# Mutating a nanobody against chloroplast ribosomal protein L9

Target, chloroplastic 50S ribosomal protein L9 from Pentapetalae (possibly a single domain): MHSSFRHMLSMFTFLQVKEEAQQLALIFETVGAFKVKRKGGKGKQIFGSVTAQDLVDIIKAQLQREVDKRVVDLPEIRETGEYIAELKLHPEVTARVKLNVSAN

Starting nanobody (VHH): EVQLVESGGGLVQPGGSLRLSCAASGRTDSIVAMGWFRQAPGKGRELVASINTGILRTYYPDSVEGRFTISRDNAKRMVYLQMNSLRAEDTAVYYCAAYSVDERGSPPVYWGQGTQVTVSS

This is the structural model for those sequences.
Amino acid sequence: MHSSFRHMLSMFTFLQVKEEAQQLALIFETVGAFKVKRKGGKGKQIFGSVTAQDLVDIIKAQLQREVDKRVVDLPEIRETGEYIAELKLHPEVTARVKLNVSAN
Amino acid sequence: EVQLVESGGGLVQPGGSLRLSCAASGRTDSIVAMGWFRQAPGKGRELVASINTGILRTYYPDSVEGRFTISRDNAKRMVYLQMNSLRAEDTAVYYCAAYSVDERGSPPVYWGQGTQVTVSS
Repeated sequence: MHSSFRHMLSMFTFLQVKEEAQQLALIFETVGAFKVKRKGGKGKQIFGSVTAQDLVDIIKAQLQREVDKRVVDLPEIRETGEYIAELKLHPEVTARVKLNVSAN
Repeated sequence: EVQLVESGGGLVQPGGSLRLSCAASGRTDSIVAMGWFRQAPGKGRELVASINTGILRTYYPDSVEGRFTISRDNAKRMVYLQMNSLRAEDTAVYYCAAYSVDERGSPPVYWGQGTQVTVSS
């Protein structure tokens, strides 16, 4: 392979970042909600919380995908219920990840 | 604007190791990938490692797979290239690169000045 082709292929590979983010966002849109269980308290309350790191760990465990926890925008979760986290995977790609939080 | 400052190049024997560092400053919030390219005399720049932000995916061509490792310290805006089991054919100028999406209408990639790596017995 000529050196100019190697350079062009190198640049093409380096610039594929948005497409990879779009593919992961589509996966999140296609899968169902991730289930999270916590120790229950009074009513719908839970002990502890669900953090950005928890979500990153769940995604890695179930999909074998790594996401930087710093891109995760997660609402405060203190009760059982359904929640949506937003992951800014790329400046032009924000994924929506569904969570079902339930008590043990 | 992004500024990239490289360090860690030098002369090393075959089989040796080097760790390159790249500090990014300026408008770094729009950087979506960082990587290392190398250029041997008479050749074009070749990507030898990259890491995407957000997704944290890494890439290596076959020529360096298993020998080179890219890593990032996001808090310090640092990217590293650990080079192990170095060979004479790894001799090149190594450049840090940053891909930014906010620089539309101009080159979207920022480059450091390069650091020489020479592998010679």

The site lay mostly on a helical stretch of the target that included R6, H7, S10, M11, T13, F14, L15, V17 and E20. Target residues E66 to V71 and K88 to E92 made up the rest. The nanobody covered the helix with both framework and CDR residues, while CDR2 also reached target D68. Numbering is sequential along each chain and follows no antibody scheme.

All structures and outcomes here were computed, and none was checked by experiment. Each design added one mutation to the template, meaning the best sequence up to that point.

## The face against the target helix

The first design was V32S in CDR1, where the valine packed against target V17, H90 and P91. Our calculations indicated that it strongly disfavored complex formation. No reliable pose emerged. Valine linked the helix to the region around P91, and a smaller, polar serine probably filled that largely nonpolar space poorly.

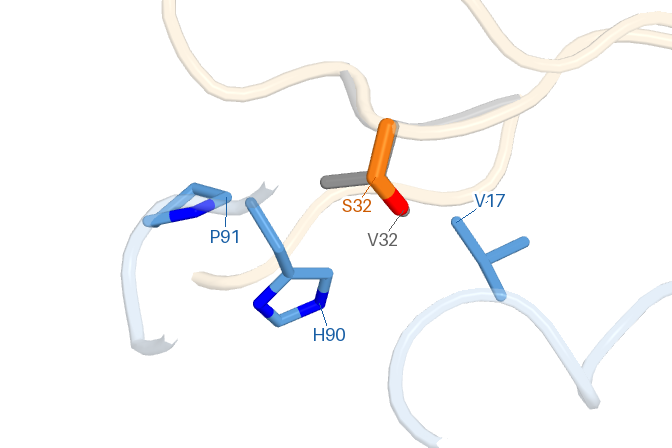
V32S on the template's pose near target V17, H90 and P91, with the old side chain in gray, the new one in orange and target residues in blue. Here and below, any dashes link polar atoms that lie close in one sampled model; some don't hold up in repeat predictions, and the text doesn't count them.

Y99R replaced a CDR3 tyrosine that lay against target F14, L15 and V17. Its predicted affinity came out about even with the template's. The nanobody sat differently, however, with the arginine touching target A25 and L26 and forming a salt bridge to E29. The tie therefore did not show that arginine suited the original patch, and the template kept its tyrosine.

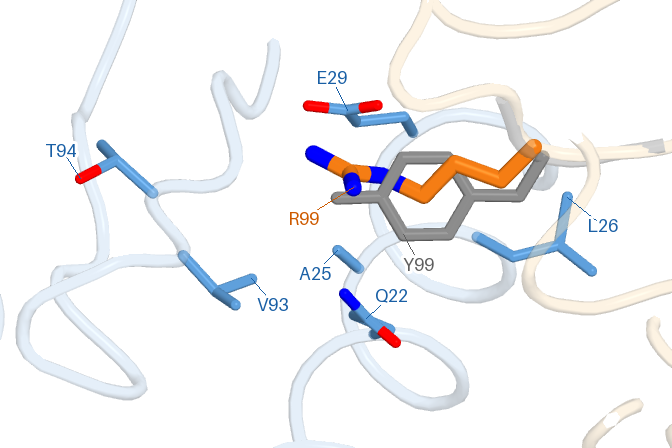
Y99R with target A25, L26 and E29, the old binder overlaid on the new pose.

S50P changed a CDR2 serine in contact with target F14. For this variant, we expected much weaker binding than the template's. The model could not place it with confidence. Proline lacks a backbone NH and restricts backbone angles, so it may have distorted the strand that supported CDR2.

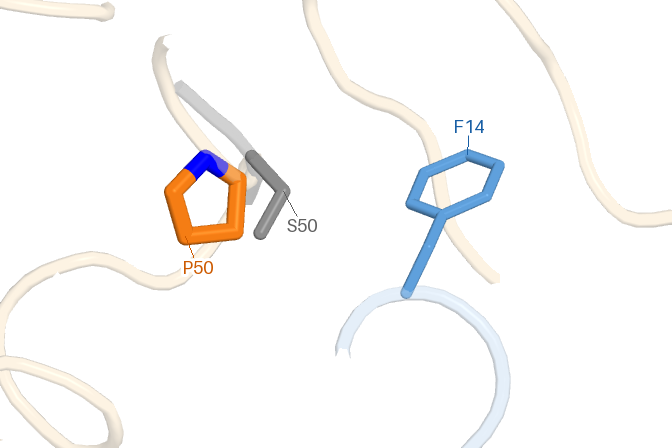
S50P on the template's pose beside target F14.

Y99I returned to the tyrosine on target F14, L15 and V17. The affinity predicted for it trailed the template's by a wide margin, and there was no dependable pose. Hydrophobicity alone was apparently not enough here. A branched isoleucine may have been a poor substitute for a flat ring.

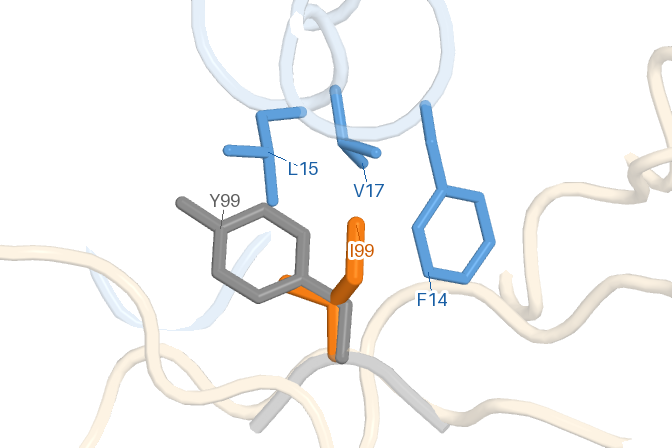
Y99I on the template's pose with target F14, L15 and V17.

## CDR3 and the CDR2 turn

R104P altered a CDR3 arginine that had no consistent contact with the target. The calculations indicated that it weighed heavily against complex formation, leaving no trustworthy pose. Lost contacts could not explain this, although a change in the loop's shape might.

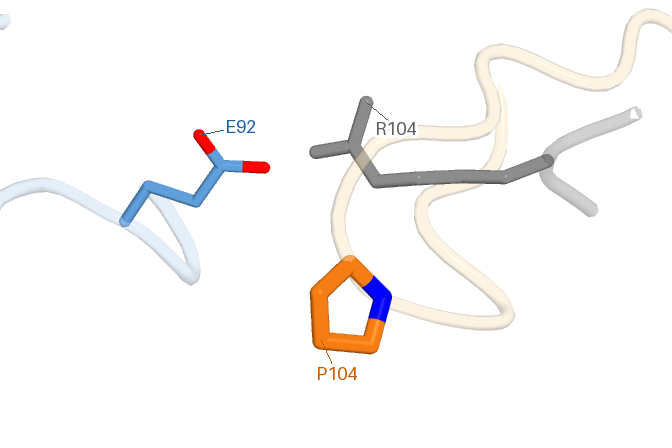
R104P on the template's pose near target E92.

R104T put threonine in place of the same arginine. Set against the template, its modelled affinity came out far behind, again without a settled pose. Proline's rigidity thus could not account for both results. The arginine may have supported the loop or contributed useful charge, but the contacts showed neither.

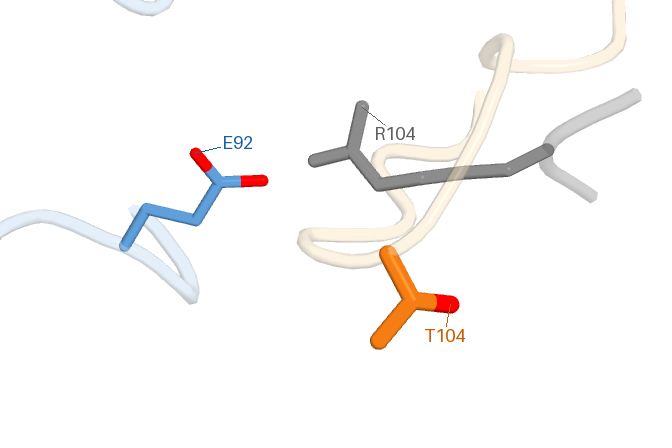
R104T on the template's pose near target E92.

Y99H was another substitution of the tyrosine that touched target F14, L15 and V17. We expected this variant to bind more strongly than the template, and it became the new template. Histidine stayed against F14 and L15 but no longer touched V17. Taken with the isoleucine and arginine results, this suggested that the original pose preferred a flat ring here, and that a compact one fitted better.

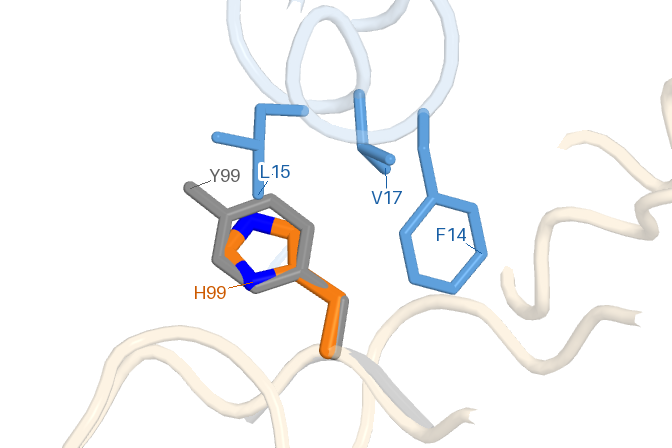
Y99H with target F14, L15 and V17.

G54K added a long, positive side chain in CDR2, where the glycine made a backbone-to-backbone hydrogen bond with target D68. Its computed affinity fell far short of the Y99H template's. No convincing pose was found, so the cause was unclear. Glycine can adopt backbone angles that are costly for other residues, but nothing showed that this mattered here.

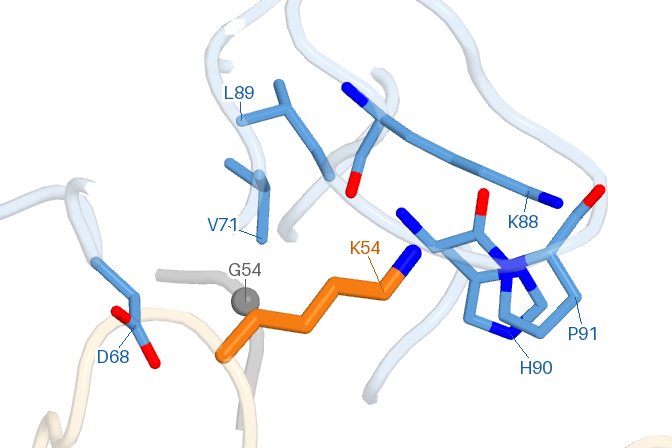
G54K on the template's pose near target D68, V71 and L89.

P107E replaced a CDR3 proline that made no lasting contact with the target. Our calculations indicated that it favored complex formation, and it joined Y99H in the template. The contacts did not explain the gain: the glutamate lay near the like-charged target E92, and binder V109 lost its contact with target F14. Removing the proline may have let CDR3 settle differently.

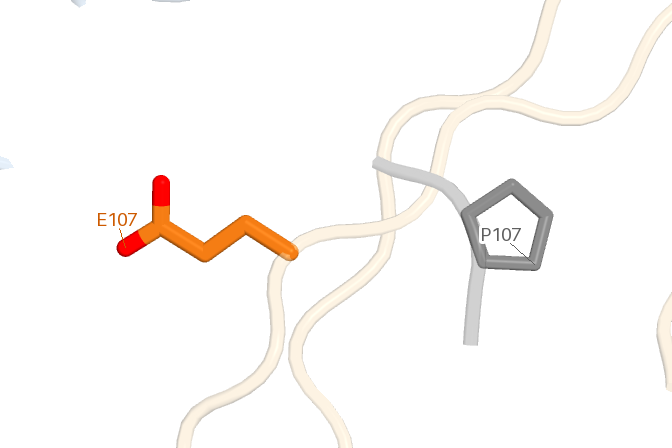
P107E with the old binder overlaid on the new pose and no target residue near enough to draw.

## CDR2 and the side chains around target F14

N52A shortened a CDR2 asparagine that touched target V17 and hydrogen-bonded to E20. Its predicted affinity came out level with the template's, and it was not kept. Alanine retained the V17 contact and lost the hydrogen bond, while binder E46 regained a salt bridge to target R6. Either the hydrogen bond was worth little or the salt bridge made up for it.

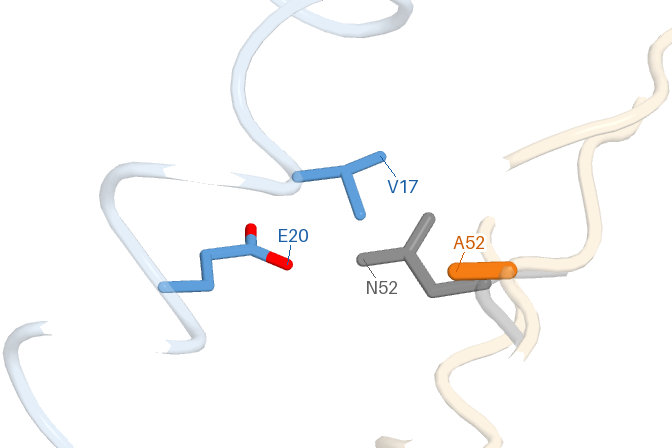
N52A with target V17 and E20.

A97L enlarged an alanine at the base of CDR3 that sat against target F14. Here we expected binding far weaker than the template's. The model found no firm pose. Several binder residues already surrounded F14, and leucine probably took up room that its ring needed.

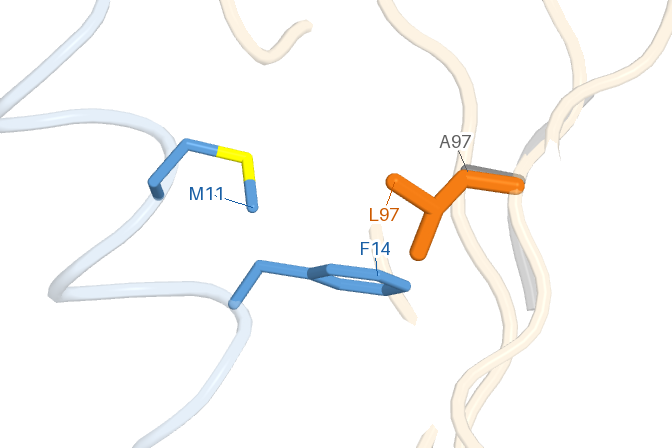
A97L on the template's pose with target M11 and F14.

G54F placed an aromatic ring at the glycine whose backbone bonded to target D68. The affinity computed for it roughly equalled the template's, so the glycine stayed. Phenylalanine lay against target K88, L89, H90 and P91, but the D68 hydrogen bond was gone. There was evidently room for a large side chain, with the new packing perhaps only offsetting the lost bond.

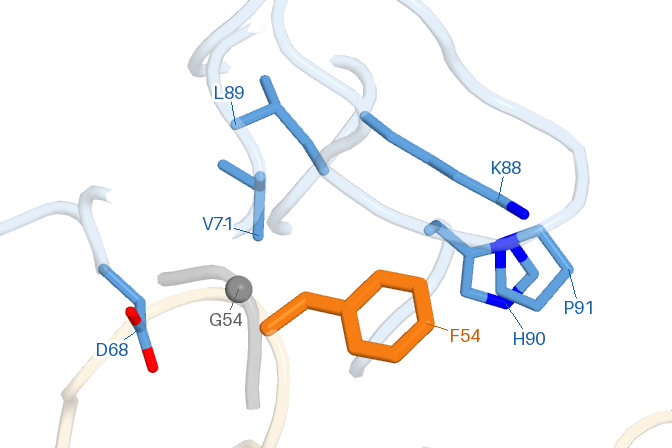
G54F with target D68 and K88 to P91.

A33V added bulk to a CDR1 alanine that also touched target F14. The calculations indicated that it greatly disfavored the complex, and no pose could be trusted. As with A97L, crowding was the likely reason. Even two extra methyl groups seemed too much beside that ring.

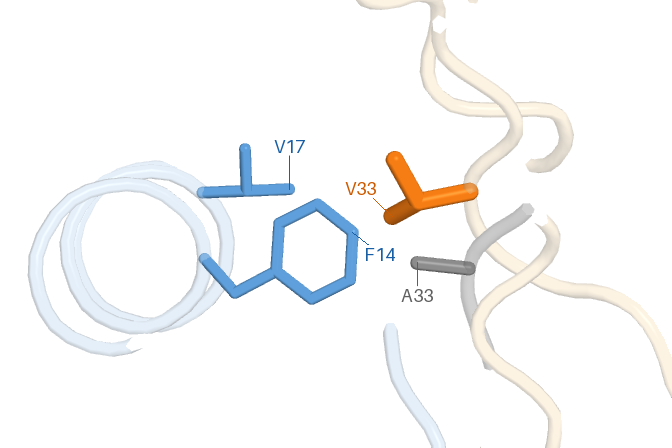
A33V with target F14 and V17.

I55Y changed a CDR2 isoleucine that rested on target E20, L24 and L89. Against the template, its predicted affinity came out about even, and it was not carried forward. Tyrosine kept those contacts, added target A21, and hydrogen-bonded to E20 and the backbone of V17. Meanwhile, binder L56 lost touch with target V67. The cost of burying a hydroxyl or shifting a neighbor may have cancelled the added interactions.

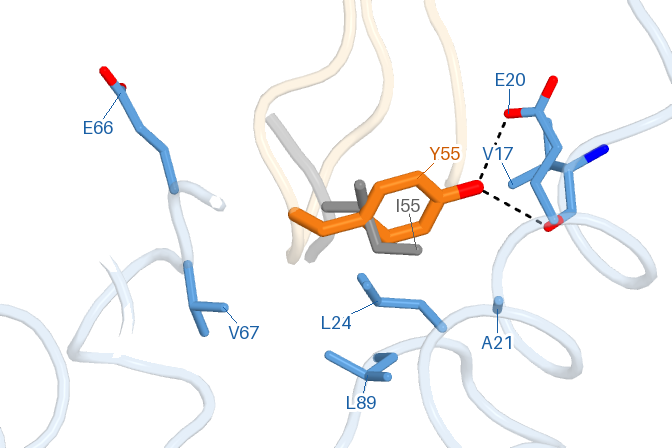
I55Y with target V17, E20, A21, L24 and L89.

## The target's strand edge and helix face

V101I added one carbon to the CDR3 valine that packed against target P91. We expected this variant to bind much more weakly than the template. It gave no credible pose. The fit against the rigid proline may have been too close for even this conservative change, though there was no structure to confirm it.

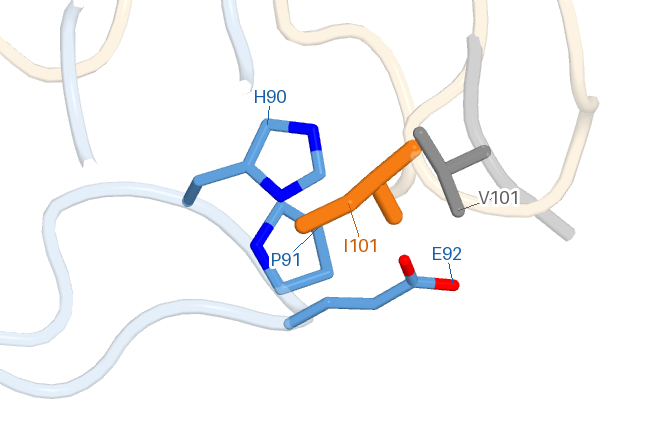
V101I on the template's pose with target H90, P91 and E92.

G54K was then made on the template carrying both Y99H and P107E, where the glycine still bonded to the backbone of target D68. Its predicted affinity far exceeded the template's, and it was kept. Lysine preserved the hydrogen bond and packed against target V71 and L89. Three contacts disappeared: binder V32 with target H90, binder I55 with target L89, and binder R57's packing on target E20.

The lysine formed no salt bridge, so its hydrocarbon stem probably helped by adding packing without sacrificing the bond that phenylalanine had lost. Yet the same mutation had fared very badly before, and P107E was the only difference between those two sequences. The benefit apparently depended on that background, for reasons the contacts did not reveal.

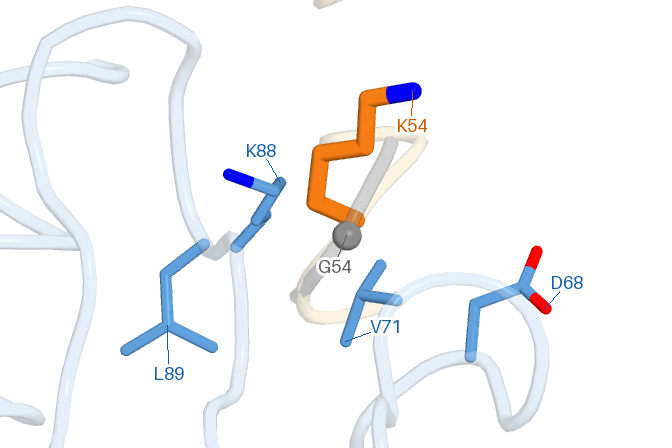
G54K with target D68, V71, K88 and L89.

G35V gave a side chain to a CDR1 glycine that only grazed target F14. Our calculations indicated that it strongly disfavored complex formation, so the template stood. The nanobody moved to a different pose, with the valine against target L26 and T30. The glycine had probably left space for F14 that valine filled.

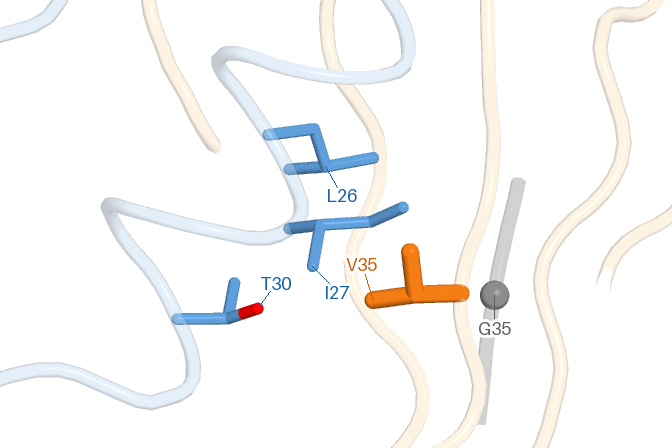
G35V with target L26, I27 and T30, the old binder overlaid on the new pose.

## The assembled interface

The best design carried G54K, Y99H and P107E. It had a confidently modelled interface and was predicted to bind far better than the starting nanobody.

Best sequence: EVQLVESGGGLVQPGGSLRLSCAASGRTDSIVAMGWFRQAPGKGRELVASINTKILRTYYPDSVEGRFTISRDNAKRMVYLQMNSLRAEDTAVYYCAAHSVDERGSEPVYWGQGTQVTVSS

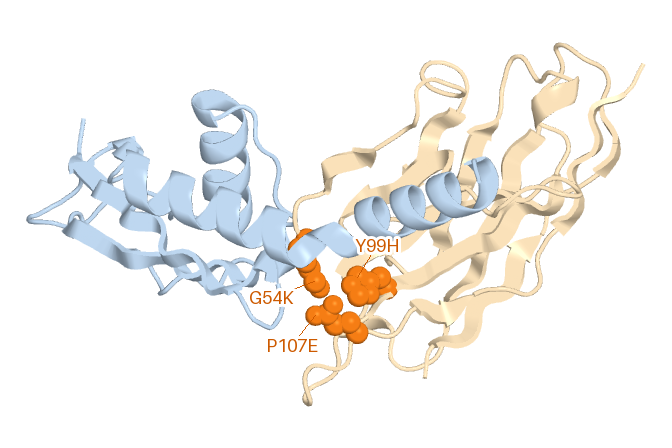
The whole complex, with the target in pale blue, the binder in pale orange and the side chains that differ from the start as orange spheres.

The predictions favored a binder that enclosed target F14 without crowding it. Binder A33, G35 and A97 were best left small, alongside F37, L47 and S50. Position 99 did best with a compact ring against target F14 and L15. Valines at binder positions 32 and 101 suited target P91, with V32 also covering V17.

In CDR2, the predictions favored lysine at 54, keeping the backbone bond to target D68 while reaching V71 and L89, but only with binder E107 present. Positions 52 and 55 were more tolerant, and adding or removing hydrogen bonds there made little net difference. The salt bridges from binder E46 to target R6 and from binder R57 to target E20 were part of the interface but were never tested by mutation.

The changes to avoid, on these predictions, were extra bulk at binder positions 33, 35, 97 and 101, serine at 32, proline at 50, isoleucine at 99, and proline or threonine in place of R104.